Designing an antibody Fv against a bacterial thioesterase domain

This site on a bacterial thioesterase domain-containing protein posed an awkward chemical problem: it was almost all loop, with acidic and basic side chains interspersed among a few aromatic rings. A binder had to accommodate both signs of charge and compensate polar groups for the water it displaced. All structures and binding effects here were computed, and none was tested experimentally.

Target sequence: MDTDALASTIPFAATLGIDINEVTPQRVSATMDWAEERCTTGGILHGGALMAFADTIGAVCAVANLPPGAGTATIESKTNFFRAVRQGVVTAVCEPLHIGRTTIVVQTNLTDERAKLVAQVTQTQAVLAG

Starting Fv: VH: QVQLVQSGAEVKKPGASVKVSCKASGYDSKYGRIHWVRQAPGQGLEWMGWILLYNGVANYAQKVQGRVTMTADTSTSTAYMDLRSLRSDDTAVYYCARRDKAGRLGVWGQGTTVTVSS VL: DIVMTQTPLSLSVTPGQPASISCKSSQSLETDFDDGVLYWYLQKPGQPPQLLIYEVSDRFSGVPDRFSGSGSGTDFTLKISRVEAEDVGIYYCMQQFFDTFTFGQGTKVEIK

Here is the predicted structure of the unmutated complex.
């Protein structure tokens, strides 16, 4: 799949500075840079920015697993945060946990440049028949 | 590439005030913090505080008393450090510093020498 | 406030030999969410400080791999595996704890 073409359809990915590196039905990978405008006080990446990054990547993963002509919408997303990010690049890897007729559940692991787990997001995407 | 360019050297008498400027050029996020660090002759580095360029909110080192005021002009990407009621032990080089695009605190101005002498 | 104590304050090194600088904090810099925020800077004569190491052990861009940082808790170390003439200057550790920053007193490194 052409990741540049896919990314161009998601304006919020540009706003967040997300670079999508790989999209397959089994795996989506992407990066998001630390930036001052995405931080809380003290120069730590905002938890909401990490949540938005994972939400975007999770939706991409769900889209890669949809039947022809189907759409998707997010039902639920849950994030656990484990480590602060004070600089550098965050890497997301998303994989499906369940691909059903009406729902797809995906999990995104966010890691820092030392490959330490920063956050883990599990999200449920509806499959919307055309 | 972000660069910080500071105002020129100042010679002041005790009791006067000095205002040092620090202008960011190149990459410049309005959400950036400008740190101020001073170094007296023959002494180590002393962190004085930081200011947010976006809204002028400052955080001062506890050791730096109410004689220091930090301000910012977002439209020109310039931070200011105003030191009032100068004393001879305020003689120092004053540096500004900020994080680079990737978040590493590695961008420093050239320094501004402030000399306070009678 | 956290006090950062460097040892030694002065170090004279034969060219090509290793050097080691200790930085100790008055309290642990570790939190549940990171291993501590500790920087190392080199200030060469007449120049502003330049960043060598961030976040305890990560080398800044362009810094040779003969520089390495390590440590945890209250004890941190900068090592130079082979000191070169360009390494002369004053080395500072600096910690960040929430919104505040503190430098060590500096360690002067010179060639003998």
């Amino acid at each position: 799949m052409d990741t540049d073409a896919l990314a161009s359809t998601i304006p919020f990915a540009a706003t967040l500075g997300i670079d999508i590196n790989e999209v397959t039905p089994q795996r989506v990978s992407a990066t998001m840079d630390w930036a001052e405008e995405r931080c809380t006080t003290g120069g730590i990446l905002h938890g909401g920015a990490l949540m938005a990054f994972a939400d975007t990547i999770g939706a991409v993963c769900a889209v890669a697993n949809l039947p022809p002509g189907a759409g998707t919408a997010t039902i639920e997303s849950k994030t656990n945060f484990f480590r602060a990010v004070r600089q550098g690049v965050v890497t997301a890897v998303c994989e499906p946990l369940h691909i059903g007729r009406t729902t797809i559940v995906v999990q995104t692991n966010l890691t820092d440049e030392r490959a330490k787990l920063v956050a883990q997001v599990t999200q449920t995407q509806a499959v919307l028949a055309g | 590439q972000v660069q910080l360019v500071q105002s020129g050297a100042e010679v002041k008498k005790p009791g006067a005030s000095v205002k040092v400027s620090c202008k960011a050029s190149g990459y410049d996020s309005k959400y950036g913090r400008i740190h101020w660090v001073r170094q007296a002759p023959g002494q180590g580095l002393e962190w004085m505080g930081w200011i947010l360029l976006y809204n002028g909110v400052a955080n001062y080192a506890q050791k730096v008393q109410g004689r220091v005021t930090m301000t910012a002009d977002t439209s020109t990407s310039t931070a200011y450090m105003d030191l009032r009621s100068l004393r001879s032990d305020d003689t120092a080089v004053y540096y500004c510093a900020r994080r680079d695009k990737a978040g590493r605190l590695g961008v420093w101005g050239q320094g501004t020498t402030v000399t306070v002498s009678s | 406030d956290i006090v950062m104590t460097q040892t030694p304050l002065s170090l004279s090194v034969t060219p090509g030999q290793p050097a080691s600088i200790s930085c100790k904090s008055s309290q642990s810099l570790e939190t549940d969410f990171d291993d501590g925020v500790l920087y190392w800077y080199l200030q060469k004569p007449g120049q502003p400080p330049q960043l060598l190491i961030y976040e305890v052990s990560d080398r800044f861009s362009g810094v040779p791999d003969r520089f390495s940082g390590s440590g945890s808790g209250t004890d941190f170390t900068l090592k130079i595996s082979r000191v070169e003439a360009e390494d002369v200057g004053i080395y500072y550790c600096m910690q960040q704890f929430f919104d505040t920053f503190t430098f060590g007193q500096g360690t002067k490194v010179e060639i003998k």

Numbering is sequential along each chain, with no antibody scheme applied. Binder residues are marked VH or VL, and the others belong to the target.

Trial 1 combined VH S29Y, VH G32K and VL D99Y. VH Ser29 had rested against Glu36, VH Gly32 had hydrogen-bonded to it through the backbone, and VL Asp99 had grazed Thr41 and Gly42. Modelled with the target, the variant seemed a far weaker binder. It had no reliable placement, so contacts could not identify the cause.

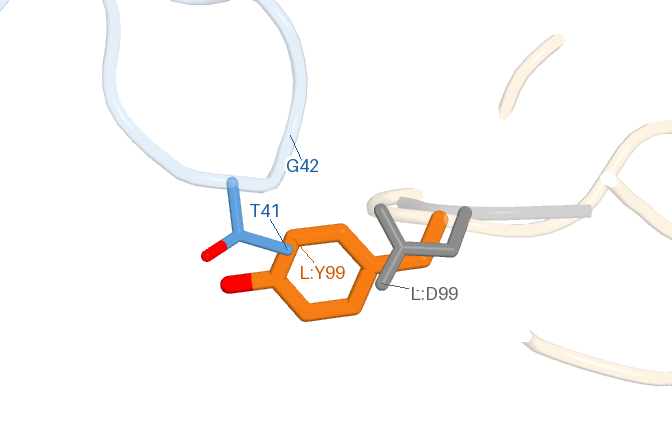
VL D99Y beside Thr41 and Gly42, with the old side chain gray, the new one orange and target residues blue. The close-ups each come from a single predicted structure, whose polar contacts are dashed; only those that persist from model to model count as bonds in the text.

Trial 2 made VH S29A, VL D35I and VL S57R, replacing, respectively, a contact with Glu36, a salt bridge to Arg83 and a hydrogen bond to Arg114. The mutations appeared to compromise predicted binding severely. No convincing complex emerged; removing an acid and adding a base near two target arginines may have been costly.

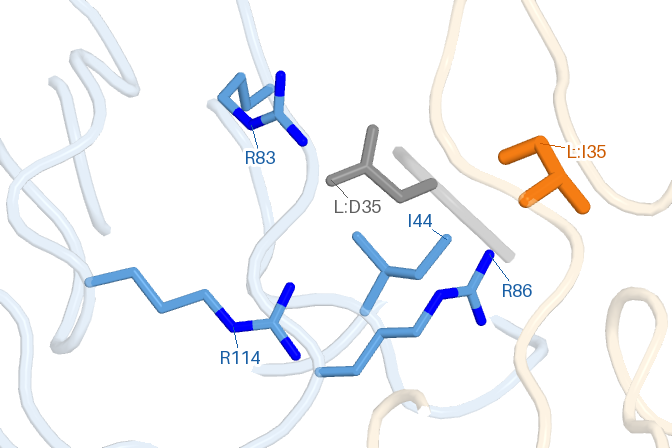
VL D35I laid onto the earlier pose, near Arg83, Arg86 and Arg114.

Trial 3 introduced VH G32N at the backbone contact with Glu36, plus VH G103N and VL Q96Y, where both original residues had brushed Arg86 among others. The set was predicted to reduce affinity greatly. The pose was uncertain, perhaps because the glycines had allowed a close fit that larger residues prevented.

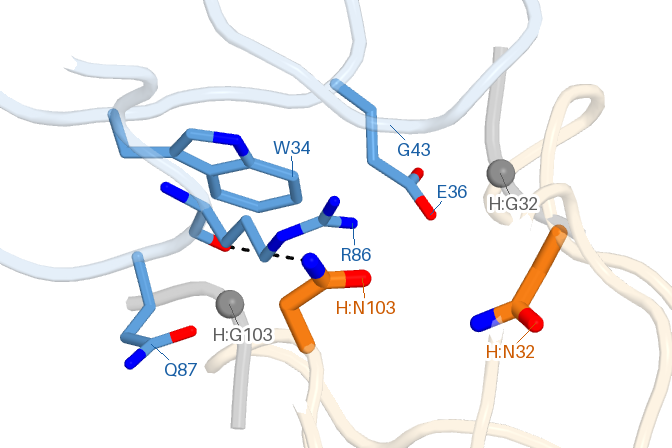
VH G103N and VH G32N with Trp34, Glu36, Arg86 and Gln87.

Trial 4, still from the starting Fv, paired VH A102S with VL D99I. VH Ala102 had shared a main-chain hydrogen bond with Gly88, while VL Asp99 scarcely reached the target. I'd call the pair a predicted winner for binding, and it became the working design. VH Ser102 kept the bond, and VL Ile99 settled against Thr41. Nonpolar contact with threonine plausibly helped, although neither mutation was tested alone.

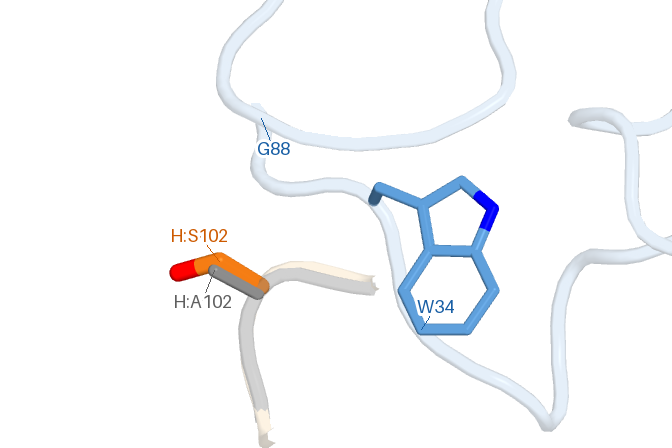
VH A102S beside Trp34 and Gly88.

Trial 5 made VL D34V, VL S57L and VL Q96N. The old residues had supplied a salt bridge to Arg86 and hydrogen bonds to Arg114 and the Gly42 backbone. The modelled variant seemed about as good a binder and was not adopted. VL Val34 and VL Leu57 made only glancing contacts, but VL Asn96 and VH Arg99 gained hydrogen bonds to Arg86, possibly offsetting the losses.

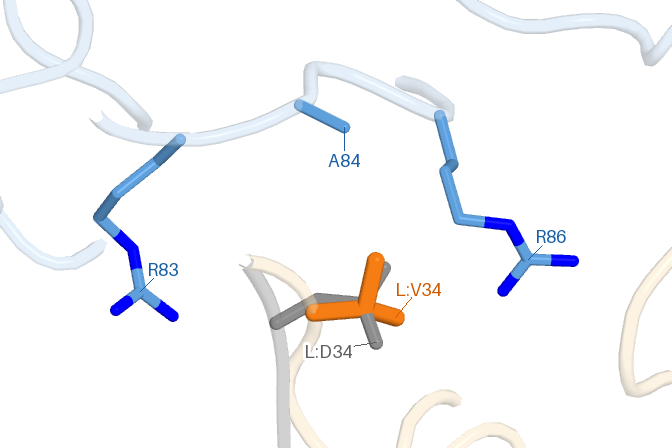
VL D34V with Arg83, Ala84 and Arg86.

Trial 6 tried VL V37T, VL D58E and VL I99M, where the old residues had lain against Arg86, paired with Arg114 and touched Thr41. Computed binding appeared to suffer. VL Thr37 kept its contact and VL Met99 shifted to Gly42, while VL Glu58 met Arg114 without a salt bridge. The longer acid may have had unsuitable geometry despite its unchanged charge.

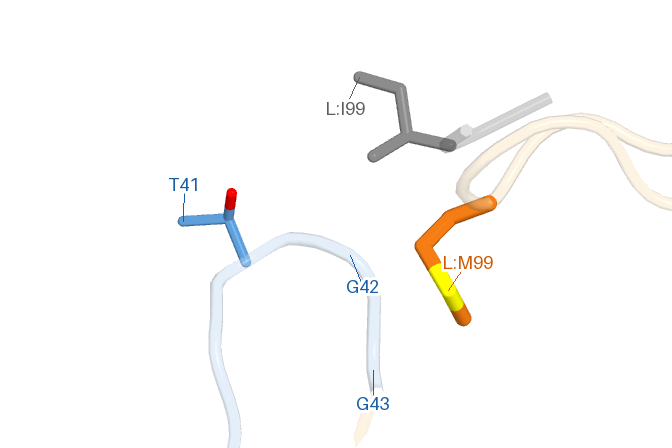
VL I99M beside Thr41, Gly42 and Gly43.

Trial 7 combined VH R104G, VL D34T and VL V37T. VH Arg104 had leaned on Gln87 and paired with Glu113, and both VL residues had engaged Arg86. Against the working design, affinity was predicted to fall sharply. There was no dependable pose to inspect, but removing charged partners for both Glu113 and Arg86 was a likely burden.

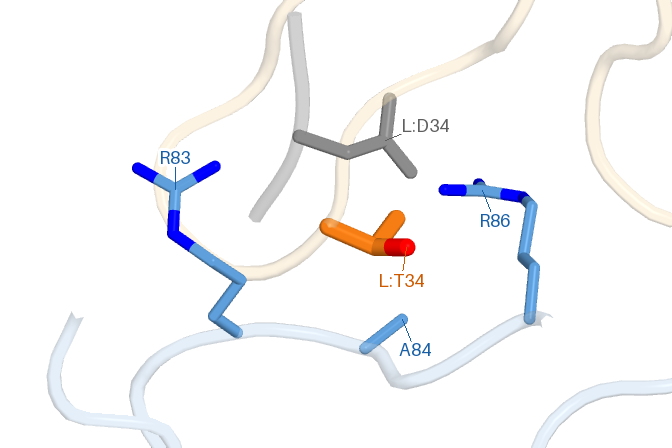
VL D34T with Arg83, Ala84 and Arg86.

Trial 8 made VL F33W, VL V56A and the reversion VL I99D. VL Phe33 had nestled against Phe82 and bonded to the Ala84 backbone, VL Val56 had no persistent contact, and VL Ile99 had touched Thr41. I'd call this a predicted loss for binding. VL Trp33 retained the backbone bond but lost the Phe82 packing, and VL Asp99 only skimmed Gly42. Either loss of nonpolar contact could have mattered.

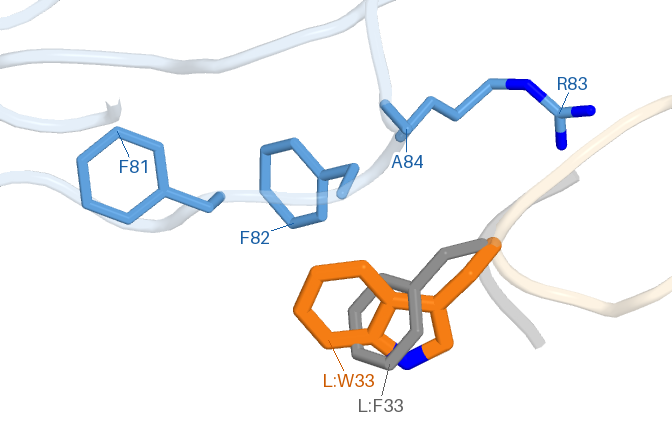
VL F33W with Phe81, Phe82, Arg83 and Ala84.

Trial 9 paired VL D34V with VL D35Y. In the working design, VL Asp34 formed a salt bridge with Arg86, and VL Asp35 did so with Arg83, Arg114 and Lys116. The modelled variant seemed a much weaker binder. VL Val34 touched Ala84 and bonded to Arg86 through backbone, VL Tyr35 hardly reached Arg86, and VL Phe33 lost its Ala84 bond. VL Glu55 picked up a salt bridge to Arg86, apparently too little to replace both acids.

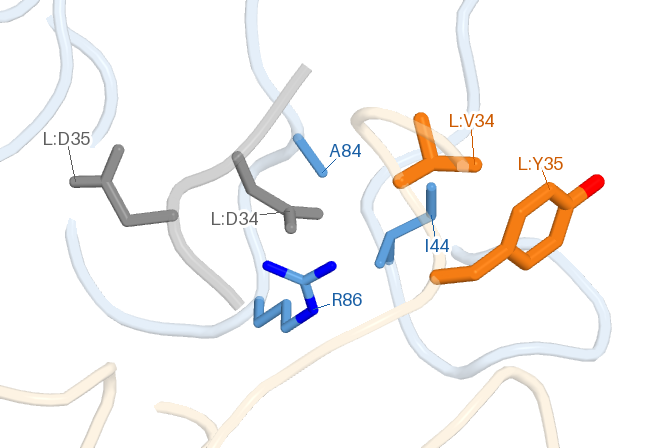
VL D34V and VL D35Y near Ile44, Ala84 and Arg86, with the old binder laid onto the new pose.

Trial 10 introduced VH S102W, VH G103F and VL V37E. VH Ser102 had bonded to Gly88, VH Gly103 had skirted Trp34, Arg86 and Gln87, and VL Val37 had contacted Arg86. Predicted binding appeared badly compromised. The complex could not be placed with confidence; I suspect two large rings crowded a loop that approached the target backbone closely.

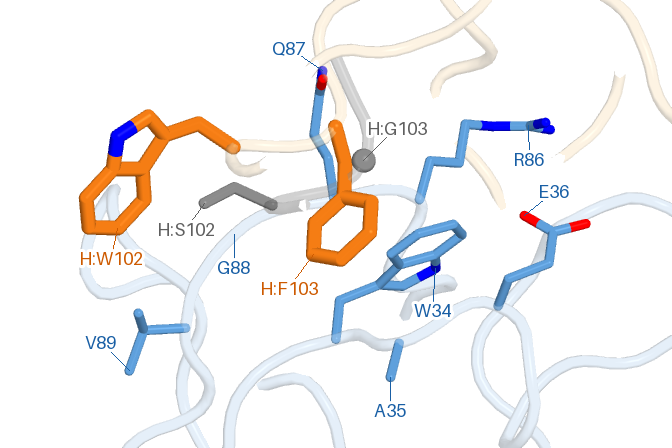
VH G103F and VH S102W with Trp34, Arg86, Gln87 and Gly88.

Trial 11 made VH Y31N and VL Q96E. VH Tyr31 had lain across Glu36 and Glu37, and VL Gln96 had bonded to the Gly42 backbone. The pair was predicted to reduce affinity greatly. VL Glu96 gained a salt bridge to Arg86, but VH Asn31 only grazed Glu36, VH Asp28 came near the like-charged Glu37, and VL Asp35 lost its bridge to Arg114. Those costs presumably outweighed the new ion pair.

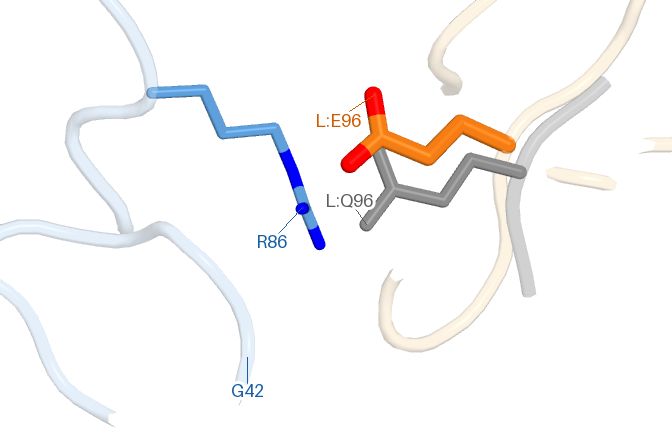
VL Q96E with Gly42 and Arg86.

Trial 12 combined the reversion VH S102A, at the Gly88 contact, with VH R104Y, at the contacts with Gln87 and Glu113. I'd call it neutral for predicted binding, and the working design stayed. VH Ala102 kept the main-chain bond, while VH Tyr104 rested on Gln87 and hydrogen-bonded to Glu113. A long polar side chain could apparently serve there without a charge.

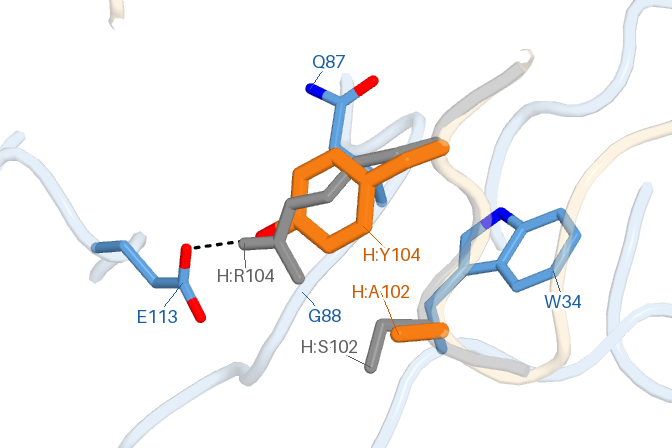
VH R104Y and VH S102A with Trp34, Gln87, Gly88 and Glu113.

Trial 13 paired VH G32K with VL D34I, changing residues that had bonded to Glu36 and Arg86, respectively. In the model, the variant seemed a far weaker binder. It gave no trustworthy pose, like the earlier variants lacking VH Gly32, which suggested a need for glycine without isolating it.

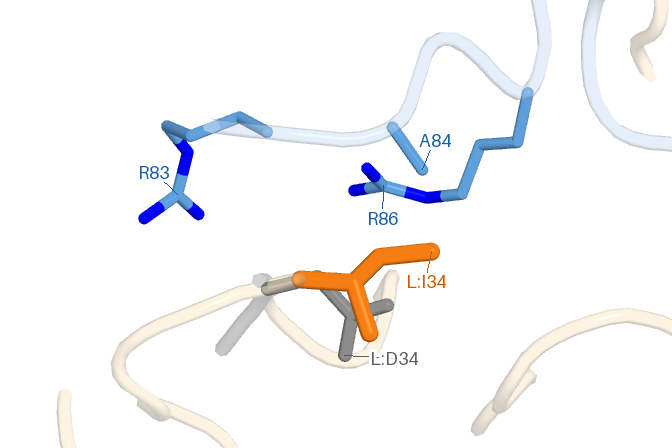
VL D34I with Arg83, Ala84 and Arg86.

Trial 14 made VL D35Y, VL V37L and VL Q96N. The old residues had engaged, in turn, the cluster of Arg83, Arg114 and Lys116, then Arg86, then the Gly42 backbone. The set appeared to boost computed binding and became the working design. VL Tyr35 lay against all three basic residues and Asp112, to which it also hydrogen-bonded. VL Leu37 maintained the Arg86 contact, VL Asn96 had no lasting contact, and VL Ile99 left Thr41. The ring probably suited the long aliphatic stems of arginine and lysine. Retaining VL Asp34 might explain the contrast with trial 9, though the accompanying mutations also differed.

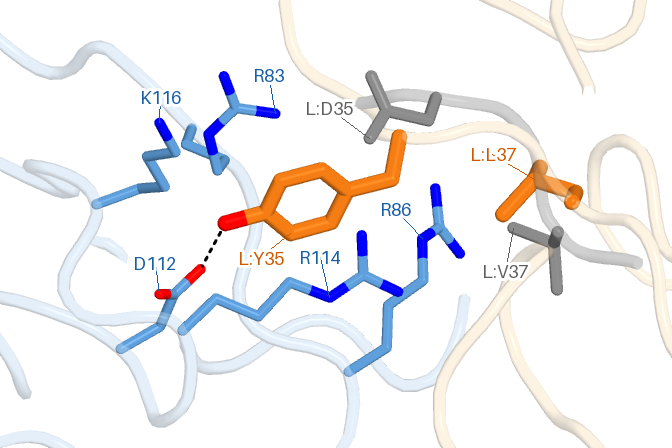
VL D35Y and VL V37L with Arg83, Arg86, Asp112, Arg114 and Lys116.

Trial 15 tried VH R33M, VL F33W and VL Y35P. VH Arg33 had bonded to the Thr41 backbone, VL Phe33 had engaged Phe82, Arg83 and Ala84, and VL Tyr35 had occupied the basic cluster. Affinity was predicted to drop steeply. VH Met33 merely brushed Glu36, VL Trp33 kept Phe82 and Ala84, and VL Pro35 reached only Arg83. Losing the tyrosine's broad contact probably contributed.

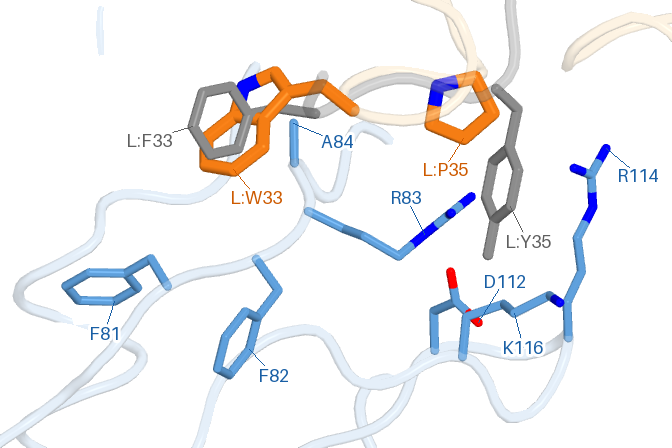
VL F33W and VL Y35P with Phe82, Arg83, Ala84, Asp112, Arg114 and Lys116.

Trial 16 combined VH Y31F, VH D100S and VL S57L. VH Tyr31 had covered Glu36 and Glu37, while VH Asp100 and VL Ser57 had lightly touched Trp34 and Arg114, respectively. I'd call this a heavy predicted loss for binding. No reliable pose emerged, and the earlier contacts did not explain so large an effect.

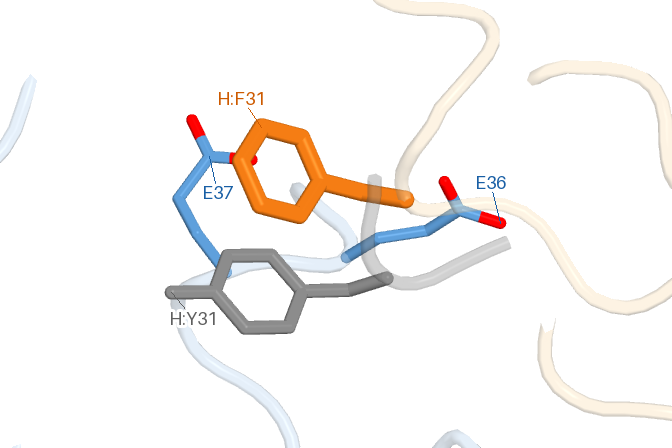
VH Y31F laid onto the earlier pose, beside Glu36 and Glu37.

The best design overall came from trial 14 and carried VH A102S with VL D35Y, V37L, Q96N and D99I. It was predicted to bind far better than the starting Fv, with moderate confidence in the interface.

Its sequence: VH: QVQLVQSGAEVKKPGASVKVSCKASGYDSKYGRIHWVRQAPGQGLEWMGWILLYNGVANYAQKVQGRVTMTADTSTSTAYMDLRSLRSDDTAVYYCARRDKSGRLGVWGQGTTVTVSS VL: DIVMTQTPLSLSVTPGQPASISCKSSQSLETDFDYGLLYWYLQKPGQPPQLLIYEVSDRFSGVPDRFSGSGSGTDFTLKISRVEAEDVGIYYCMQNFFITFTFGQGTKVEIK

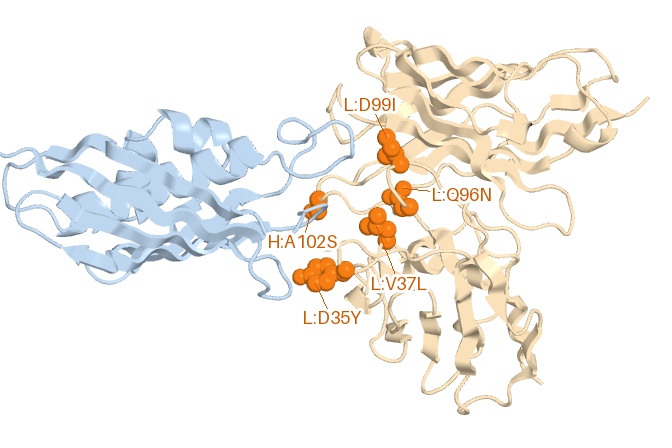
The whole final complex, with the target pale blue, the binder pale orange and side chains that differ from the start as orange spheres.

The predictions favored meeting this target's basic patch with both acids and aromatics: VL Asp34 for Arg86, VL Asp58 for Arg114, VL Phe33 against Phe82 and, in the company of VL Asp34, Leu37 and Asn96, VL Tyr35 among Arg83, Asp112, Arg114 and Lys116. Opposite the target's acids, they favored VH Tyr31 and VH Arg98 at Glu36, and arginine or tyrosine at VH 104 for Glu113. Alanine or serine at VH 102 preserved the Gly88 backbone bond, and isoleucine was the best-supported choice at VL 99. With the caution that mutations always came in groups, the predictions argued against replacing VH Tyr31 or VH Gly32, adding bulk at VH 102 and 103, or removing the acids at VL 34 and 35 together.